Mutational analysis of a minibinder against a SAF domain-containing protein

The target is a SAF domain-containing protein from Pseudomonadota, and the sequence used may be one domain of it.

Target sequence: MKTAWQALGQVDYAVKSSEQGNLKFRRSLYFVKDLQPGDLITPDAVRSVRPAFGLAPKYLASILGCRLVQPVTYGCPVTWEVLDKTAG

The site combines a helical segment (P57 to S62) with neighbouring strand and loop residues. It offers nonpolar side chains such as P43, L60, A61 and L64, and basic ones including R26, R27, R50 and K58. The binder is an 89-residue helical minibinder that faces it with helices 1, 2 and 4 and the loop after helix 1.

Starting design: SNIDAIVMMLAILLAQIVAYIANGKPVPPYLGKEAVKYIDKVEHPKEVRRKFRKIVDNAKSPRLRSYLETAHEILTMMLQDLEDEEDAD

Modelled complex:
């Protein structure tokens, strides 16, 4: 009978896996303006807020002045995928 | 001191980034990479921010002071996780 103890182990494992979202309570960078491909990231276009779905705040200096390669909207997390890698 | 050197380097690097952006010029990528390296050396983020504020307040040129004000806002955001960790300790 693999049984109640194995089932409890599976639940415990699933709960621990969901805790990978604990980084979501740390800060990261988000766009606070709508931007188009080719637009430069300026200091007023980005803010550091929770949760941590975007780049860590320390990377703000690395993204300033980069150009976008795809459109973004207010509230989108900043990620390397939306930035022109050749610029930085 | 080590902290004073870190603060001055961050002021120079971030103010240059702001100046390039303010003048519509491409930002050299090394500036951001170097700034991140100096952030990684920060052990006392609140003191770094306080000393940076002094550099801003002591700037003689209104244009330089304006760049440094924006740089101070950038620095404040870059240090937020470190300050949160310092508060938790």
């Amino acid at each position: 009978m693999k049984t109640a103890w194995q089932a409890l182990g599976q639940v415990d494992y699933a709960v621990k896996s969901s805790e990978q979202g604990n980084l979501k309570f740390r800060r990261s960078l988000y766009f606070v303006k709508d931007l188009q491909p080719g637009d430069l990231i300026t200091p007023d276009a980005v803010r550091s807020v929770r949760p941590a779905f975007g780049l860590a705040p320390k990377y703000l200096a690395s993204i300033l002045g980069c150009r976008l390669v795809q459109p973004v909207t207010y509230g989108c997390p900043v990620t390397w995928e939306v930035l022109d890698k050749t610029a930085g | 001191s080590n902290i004073d050197a870190i603060v001055m380097m961050l002021a120079i690097l971030l103010a240059q980034i702001v100046a390039y952006i303010a003048n519509g010029k491409p930002v050299p990528p090394y500036l951001g990479k170097e700034a991140v390296k100096y952030i990684d050396k920060v052990e006392h983020p609140k003191e770094v921010r306080r000393k940076f504020r002094k550099i801003v307040d002591n700037a003689k040129s209104p244009r330089l002071r304006s760049y440094l004000e924006t740089a101070h806002e950038i620095l404040t955001m870059m240090l937020q996780d470190l300050e949160d960790e310092e508060d938790a300790d």

All structures and effects described here are computed predictions, not laboratory measurements. Each trial mutates the current lead, initially the starting design, and is compared with it. Mutations are carried forward only where stated.

Trial 1. The binder receives L14→D, I39→T and I74→L. L14 (helix 1) grazes target A61, I39 (helix 2) grazes target K58, and I74 (helix 4) rests against target P43, L60 and L64. Predicted affinity falls sharply, and the complex cannot be modelled reliably. A charge beside a nonpolar surface is a plausible cause, but the three mutations cannot be separated.

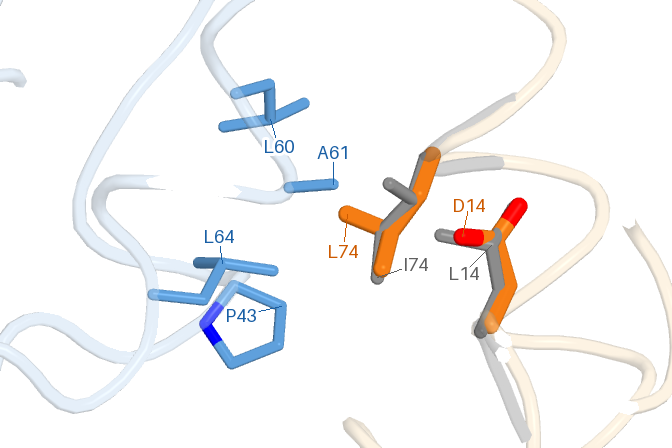
I74→L and L14→D near target P43, L60, A61 and L64, with old side chains in gray, new ones in orange and target residues in blue. Only one of the repeated predictions is pictured each time, with dashes for its possible hydrogen bonds; only those that persist from model to model count as bonds in the text.

Trial 2. M8→I in helix 1 is paired with S61→D in a binder loop. Neither original residue has a persistent target contact. The predicted effect is negative. The replacements also stay clear of the target, so the contacts do not explain the result.

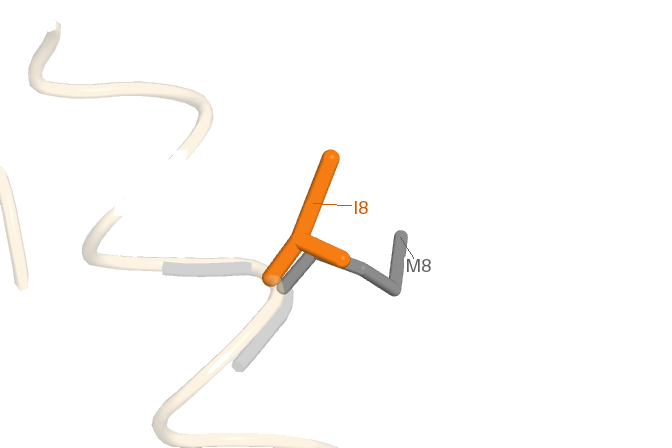
M8→I, with no target residue near enough to be drawn.

Trial 3. M77→F alters a helix 4 residue that lies against target R47, S48 and L60. The mutation is predicted to be deleterious. F77 keeps S48 and L60 but loses R47, while binder I74 parts from target P43 and binder D81 from target P57. A rigid ring probably fits this surface less well than flexible methionine and shifts the helix.

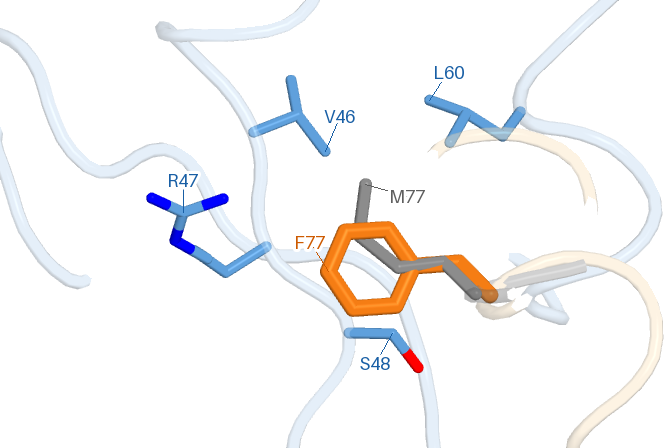
M77→F with target V46, R47, S48 and L60.

Trial 4. L14→Q is made alone, replacing the leucine that lightly touches target A61. Predicted affinity falls steeply, and no reliable binding mode emerges. Even an uncharged polar group seems poorly tolerated here. Leucine may matter less for direct contact than for completing the nonpolar packing between the binder's helices and the target.

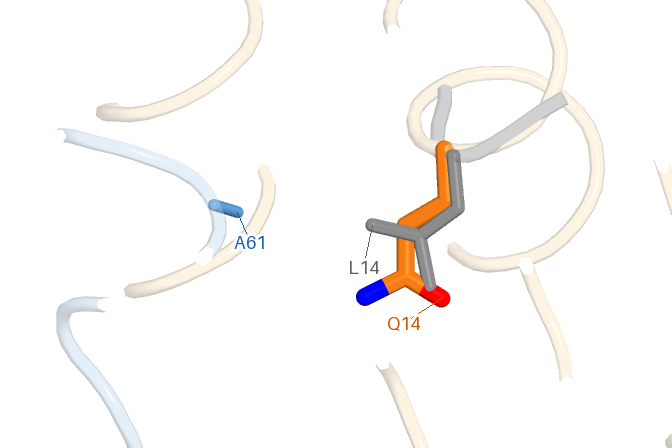
L14→Q beside target A61.

Trial 5. V27→I and Q80→P are combined. Binder V27, in the loop after helix 1, contacts target G65, and Q80 in helix 4 leans on target R27 and hydrogen-bonds to target S48. The predicted effect is strongly negative. I27 meets L64 instead of G65, and P80 has no lasting target contact. Proline removes the polar side chain and tends to distort helices, making it the likelier cause, although it is not isolated.

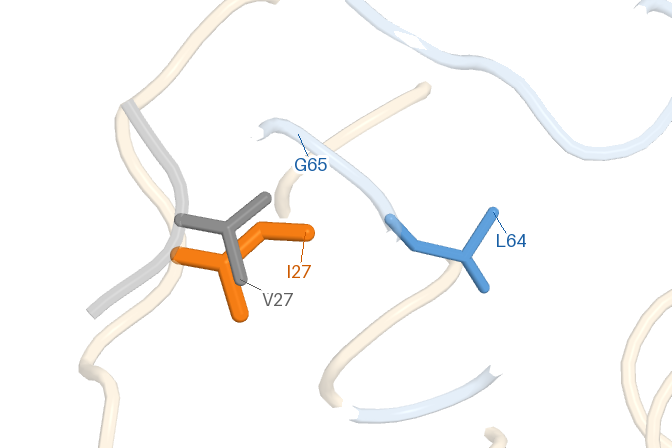
V27→I with target L64 and G65.

Trial 6. G32→A adds a methyl group where helix 2 just brushes target A61 and S62. The change is predicted to be highly deleterious. A32 presses on both residues, while binder I21 loses target T42 and binder V27 loses target G65. The helix probably passes too close to the target to leave room for a side chain, so added contact brings no benefit.

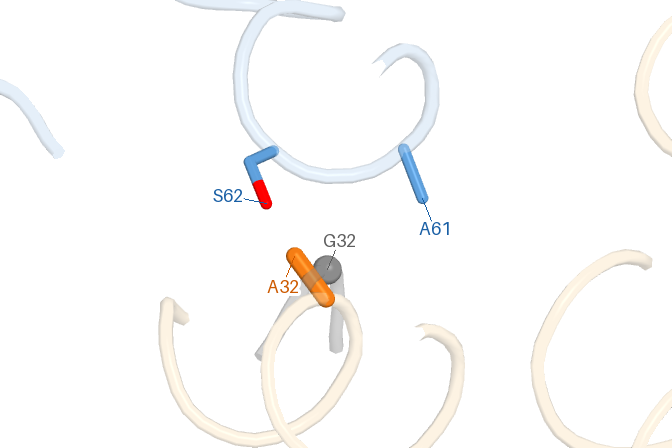
G32→A opposite target A61 and S62.

Trial 7. L14→D is combined with M78→Y. L14 lies at the edge of target A61, and M78 in helix 4 sits against target K58 and A61. Predicted affinity falls by a large margin, with no trustworthy model of the complex. Loss of the leucine could be enough, given trial 4, so little can be concluded about tyrosine at position 78.

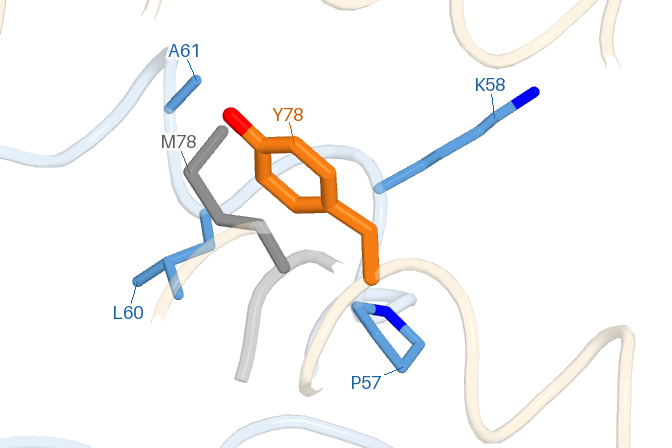
M78→Y with target P57, K58, L60 and A61.

Trial 8. L14→R places a long, basic side chain at the position that skims target A61. The predicted effect is strongly negative, and the binder finds no dependable placement. Acidic, neutral polar and basic replacements have now all accompanied large predicted losses, which suggests a need for hydrophobicity rather than a particular charge.

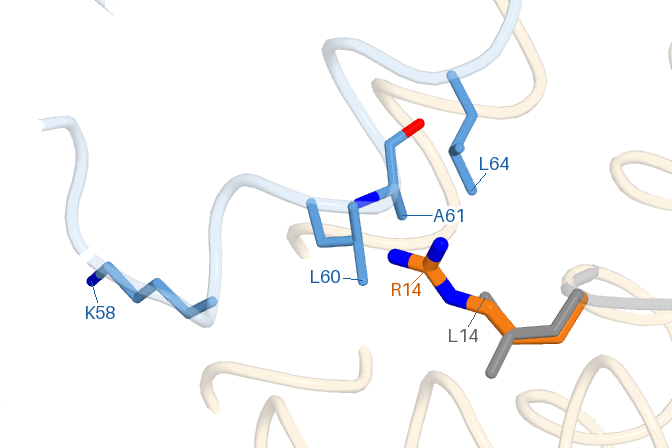
L14→R, superimposed on the earlier design's pose, with target K58, L60, A61 and L64.

Trial 9. M78→R and D84→N both alter helix 4. M78 contacts target K58 and A61, and D84 forms salt bridges with target R27 and R50. Together they are predicted to be severely deleterious, and the bound arrangement is uncertain. Both make the binder more positive opposite basic target residues, a likely penalty, though their separate shares are unknown.

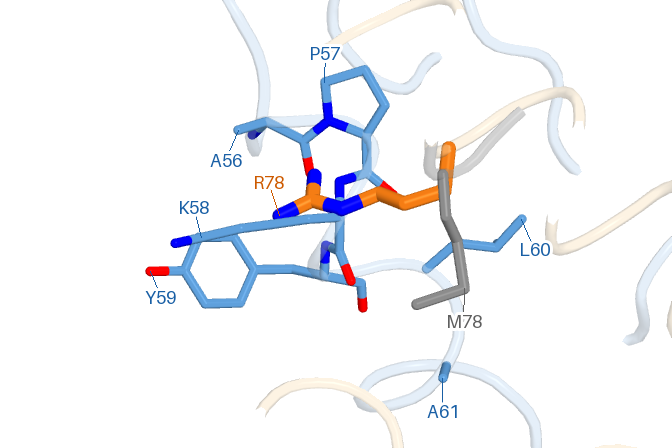
M78→R, superimposed on the earlier design's pose, with the target segment from A56 to A61.

Trial 10. The mutations are V27→I, T70→I and I74→M. Binder V27 touches target G65, T70 in helix 4 touches target P43, and I74 fits against P43, L60 and L64. Predicted affinity falls drastically, leaving no credible complex to inspect. All the replacements are nonpolar, so shape may matter as much as hydrophobicity here, but no single mutation can be blamed.

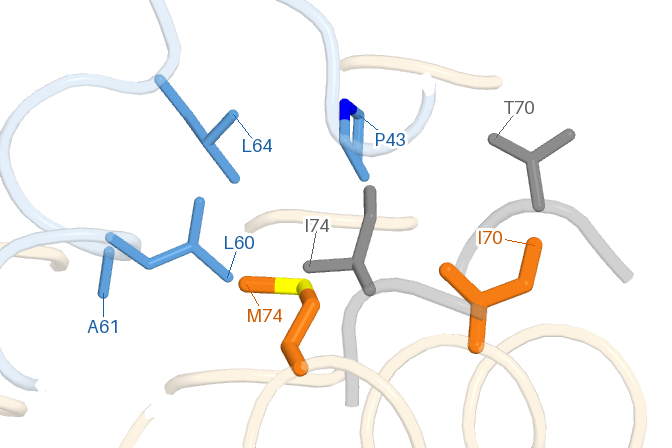
I74→M and T70→I with target P43, L60, A61 and L64.

Trial 11. I21→L, A35→Y and I39→F are introduced together. I21 in helix 1 lies against target T42, P43 and L64, while A35 and I39 in helix 2 make marginal contact with target A61 and K58, respectively. The predicted effect is large and negative. L21 loses T42, Y35 settles on A61, and F39 on K58. New hydrogen bonds appear elsewhere, so the contacts give no clear explanation, although the aromatic rings may crowd the interface.

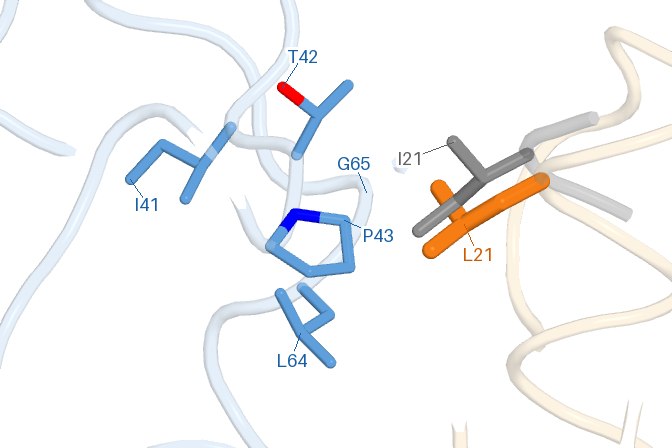
I21→L with target I41, T42, P43, L64 and G65.

Trial 12. V36→E is paired with A71→G. V36 in helix 2 contacts target K58 and Y59, whereas A71 in helix 4 has no stable target contact. Predicted affinity rises, and the variant becomes the current lead. E36 keeps Y59 and hydrogen-bonds to target S62, as does the backbone of binder G32. Binder Q80 trades its hydrogen bond with target S48 for one with target R27, and binder I21 and V27 loosen from target T42 and G65. Glutamate plausibly suits this polar edge, but a contribution from G71 cannot be excluded.

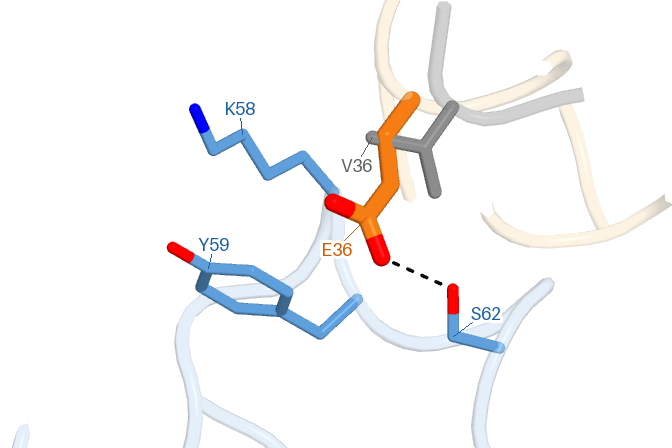
V36→E with target K58, Y59 and S62.

Trial 13. Q80→L replaces the glutamine that now lies along target R27 and hydrogen-bonds to it. The substitution is predicted to be strongly deleterious. L80 still touches R27 but cannot hydrogen-bond through its side chain, and the salt bridge from binder D81 to R27 disappears. A new bond from the binder M77 backbone to target S48 does not compensate. The arginine appears to need polar partners.

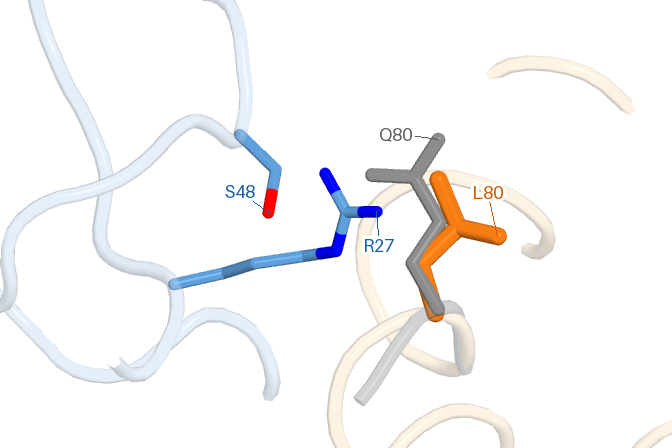
Q80→L with target R27 and S48.

Trial 14. Q80→E exchanges the amide bonded to target R27 for a carboxylate of similar size. The mutation is predicted to be neutral, and the current lead is retained. E80 stays against R27 and forms a salt bridge with it. A well-placed polar group seems sufficient, perhaps because the added attraction is offset by the cost of desolvating a charge.

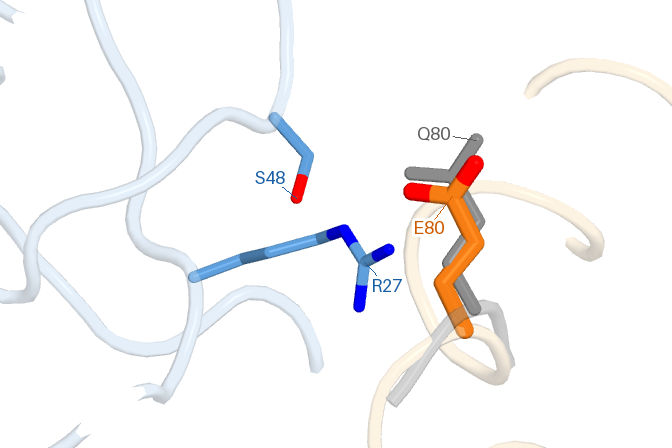
Q80→E with target R27 and S48.

Trial 15. V27→Q alters the binder loop residue that, in the current lead, only grazes target L64 and G65. The predicted effect is positive, and Q27 is carried forward. It hydrogen-bonds to the backbone of target A61 and L64, and its main chain bonds to that of G65. Binder I21, P26 and P29 gain contact with target T42, L40 and A87, respectively, while binder I17 loses target L64 and binder I74 loses target P43. Glutamine probably satisfies exposed backbone groups at the end of the target helix, which valine's side chain cannot do.

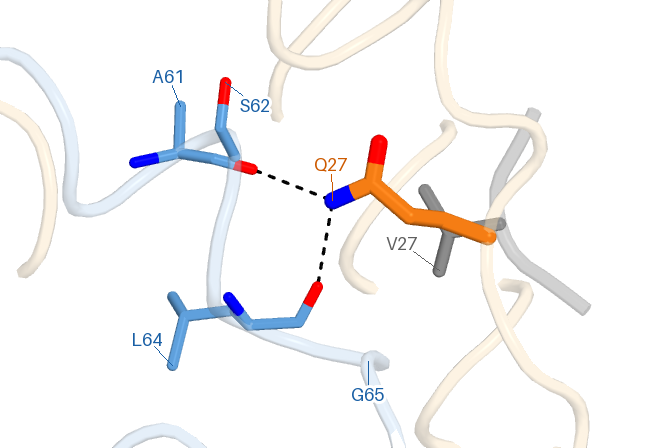
V27→Q with target A61, S62, L64 and G65.

Trial 16. P29→E replaces a proline near the start of helix 2 that rests on target A87. Predicted affinity falls. E29 makes only glancing contact with target A87 and G88. Proline probably supplies both a compact nonpolar surface and a rigid entry into the helix, and glutamate offers neither.

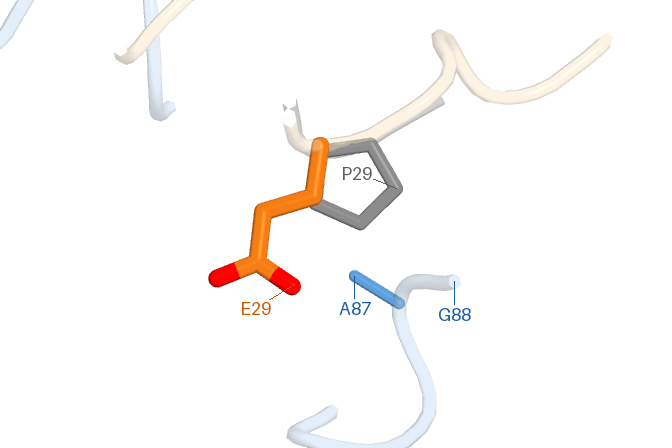
P29→E with target A87 and G88.

Trial 17. P26→V, Q80→E and D84→E are combined. In the binder loop, P26 touches target L40 and G88. In helix 4, Q80 hydrogen-bonds to target R27, and D84 pairs with target R27 and R50. The set is predicted to be beneficial and becomes the current lead. V26 lies against target R67, E80 forms a salt bridge with R27, and E84 keeps both arginine partners. Since Q80→E alone is predicted to be neutral, the gain may come from the repositioned loop contact, the longer reach of E84, or the combination.

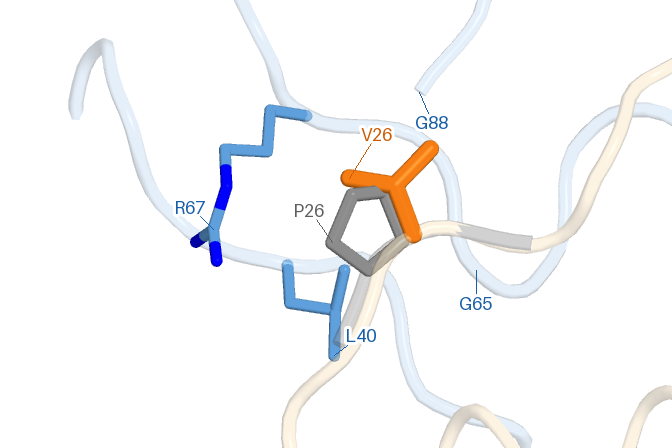
P26→V with target L40, G65, R67 and G88.

Trial 18. E36→W replaces the glutamate that contacts target Y59 and hydrogen-bonds to target S62. Predicted affinity falls sharply, and the binder can no longer be placed with confidence. Valine allows a modelled complex without that hydrogen bond, so tryptophan's bulk is probably at least part of the problem.

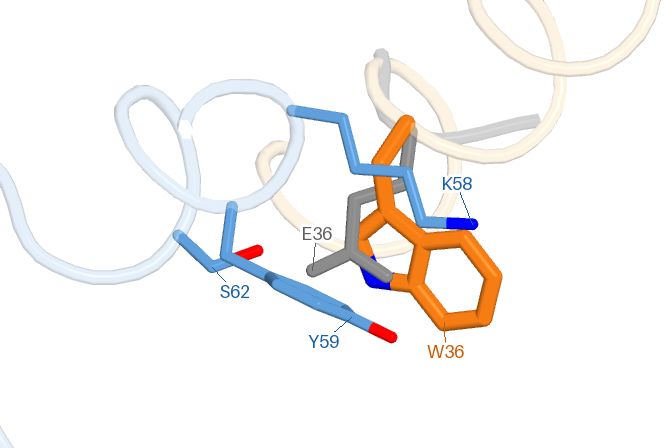
E36→W with target K58, Y59 and S62.

Trial 19. E80→T shortens the side chain that lies along target R27 and forms a salt bridge with it. The predicted effect is negative. T80 still touches R27 but makes no polar bond to it. Taken with the other variants at this position, this suggests that both length and polarity are needed to engage the arginine.

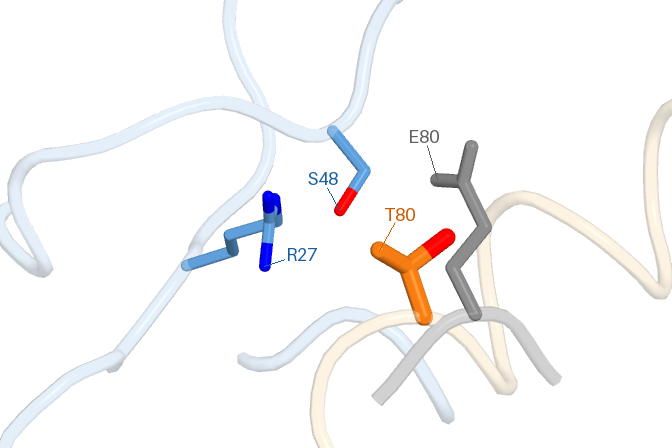
E80→T with target R27 and S48.

The best design is that of trial 17, which carries P26→V, V27→Q, V36→E, A71→G, Q80→E and D84→E. Its interface is modelled with confidence, and its predicted affinity is far above that of the starting design.

Final design: SNIDAIVMMLAILLAQIVAYIANGKVQPPYLGKEAEKYIDKVEHPKEVRRKFRKIVDNAKSPRLRSYLETGHEILTMMLEDLEEEEDAD

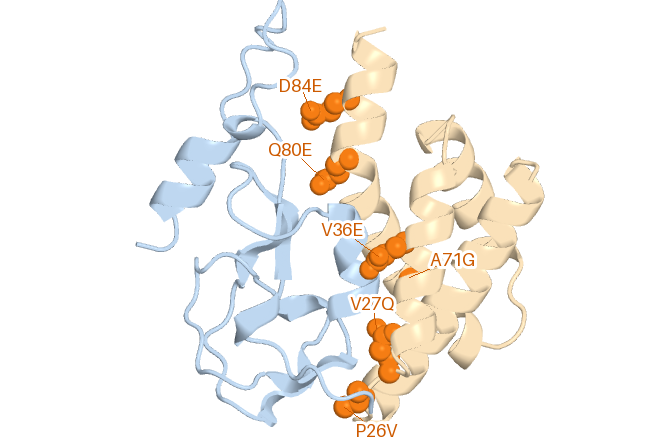
The final complex, with the target in pale blue, the binder in pale orange and side chains that differ from the start as orange spheres.

The predictions favor a closely fitted nonpolar centre. Binder I17, I21, T70, I74, M77 and M78 cover the surface around target P43, L60, A61 and L64, though only M77 among them is mutated alone, and there methionine is preferred to phenylalanine. Binder positions 14 and 32 appear to need leucine and glycine, despite their slight target contact in the starting design.

Around this centre, the predictions favor polar groups that reach specific partners. Binder Q27 bonds to the target backbone at A61, L64 and G65, and E36, whose benefit is not isolated, reaches target S62. Position 80 needs glutamine or glutamate against target R27. Binder D40, D81, E84 and E85 complement the basic target residues K58, R26, R27 and R50, although their individual contributions are untested. At the periphery, binder P29 rests on target A87 and binder V26 on target R67.

The changes to avoid, according to the predictions, are polar or charged residues at binder position 14, a side chain at 32, glutamate at 29, bulky aromatics at 36 or 77, and short or nonpolar residues at 80. Added positive charge facing the target's basic residues is probably unfavorable too.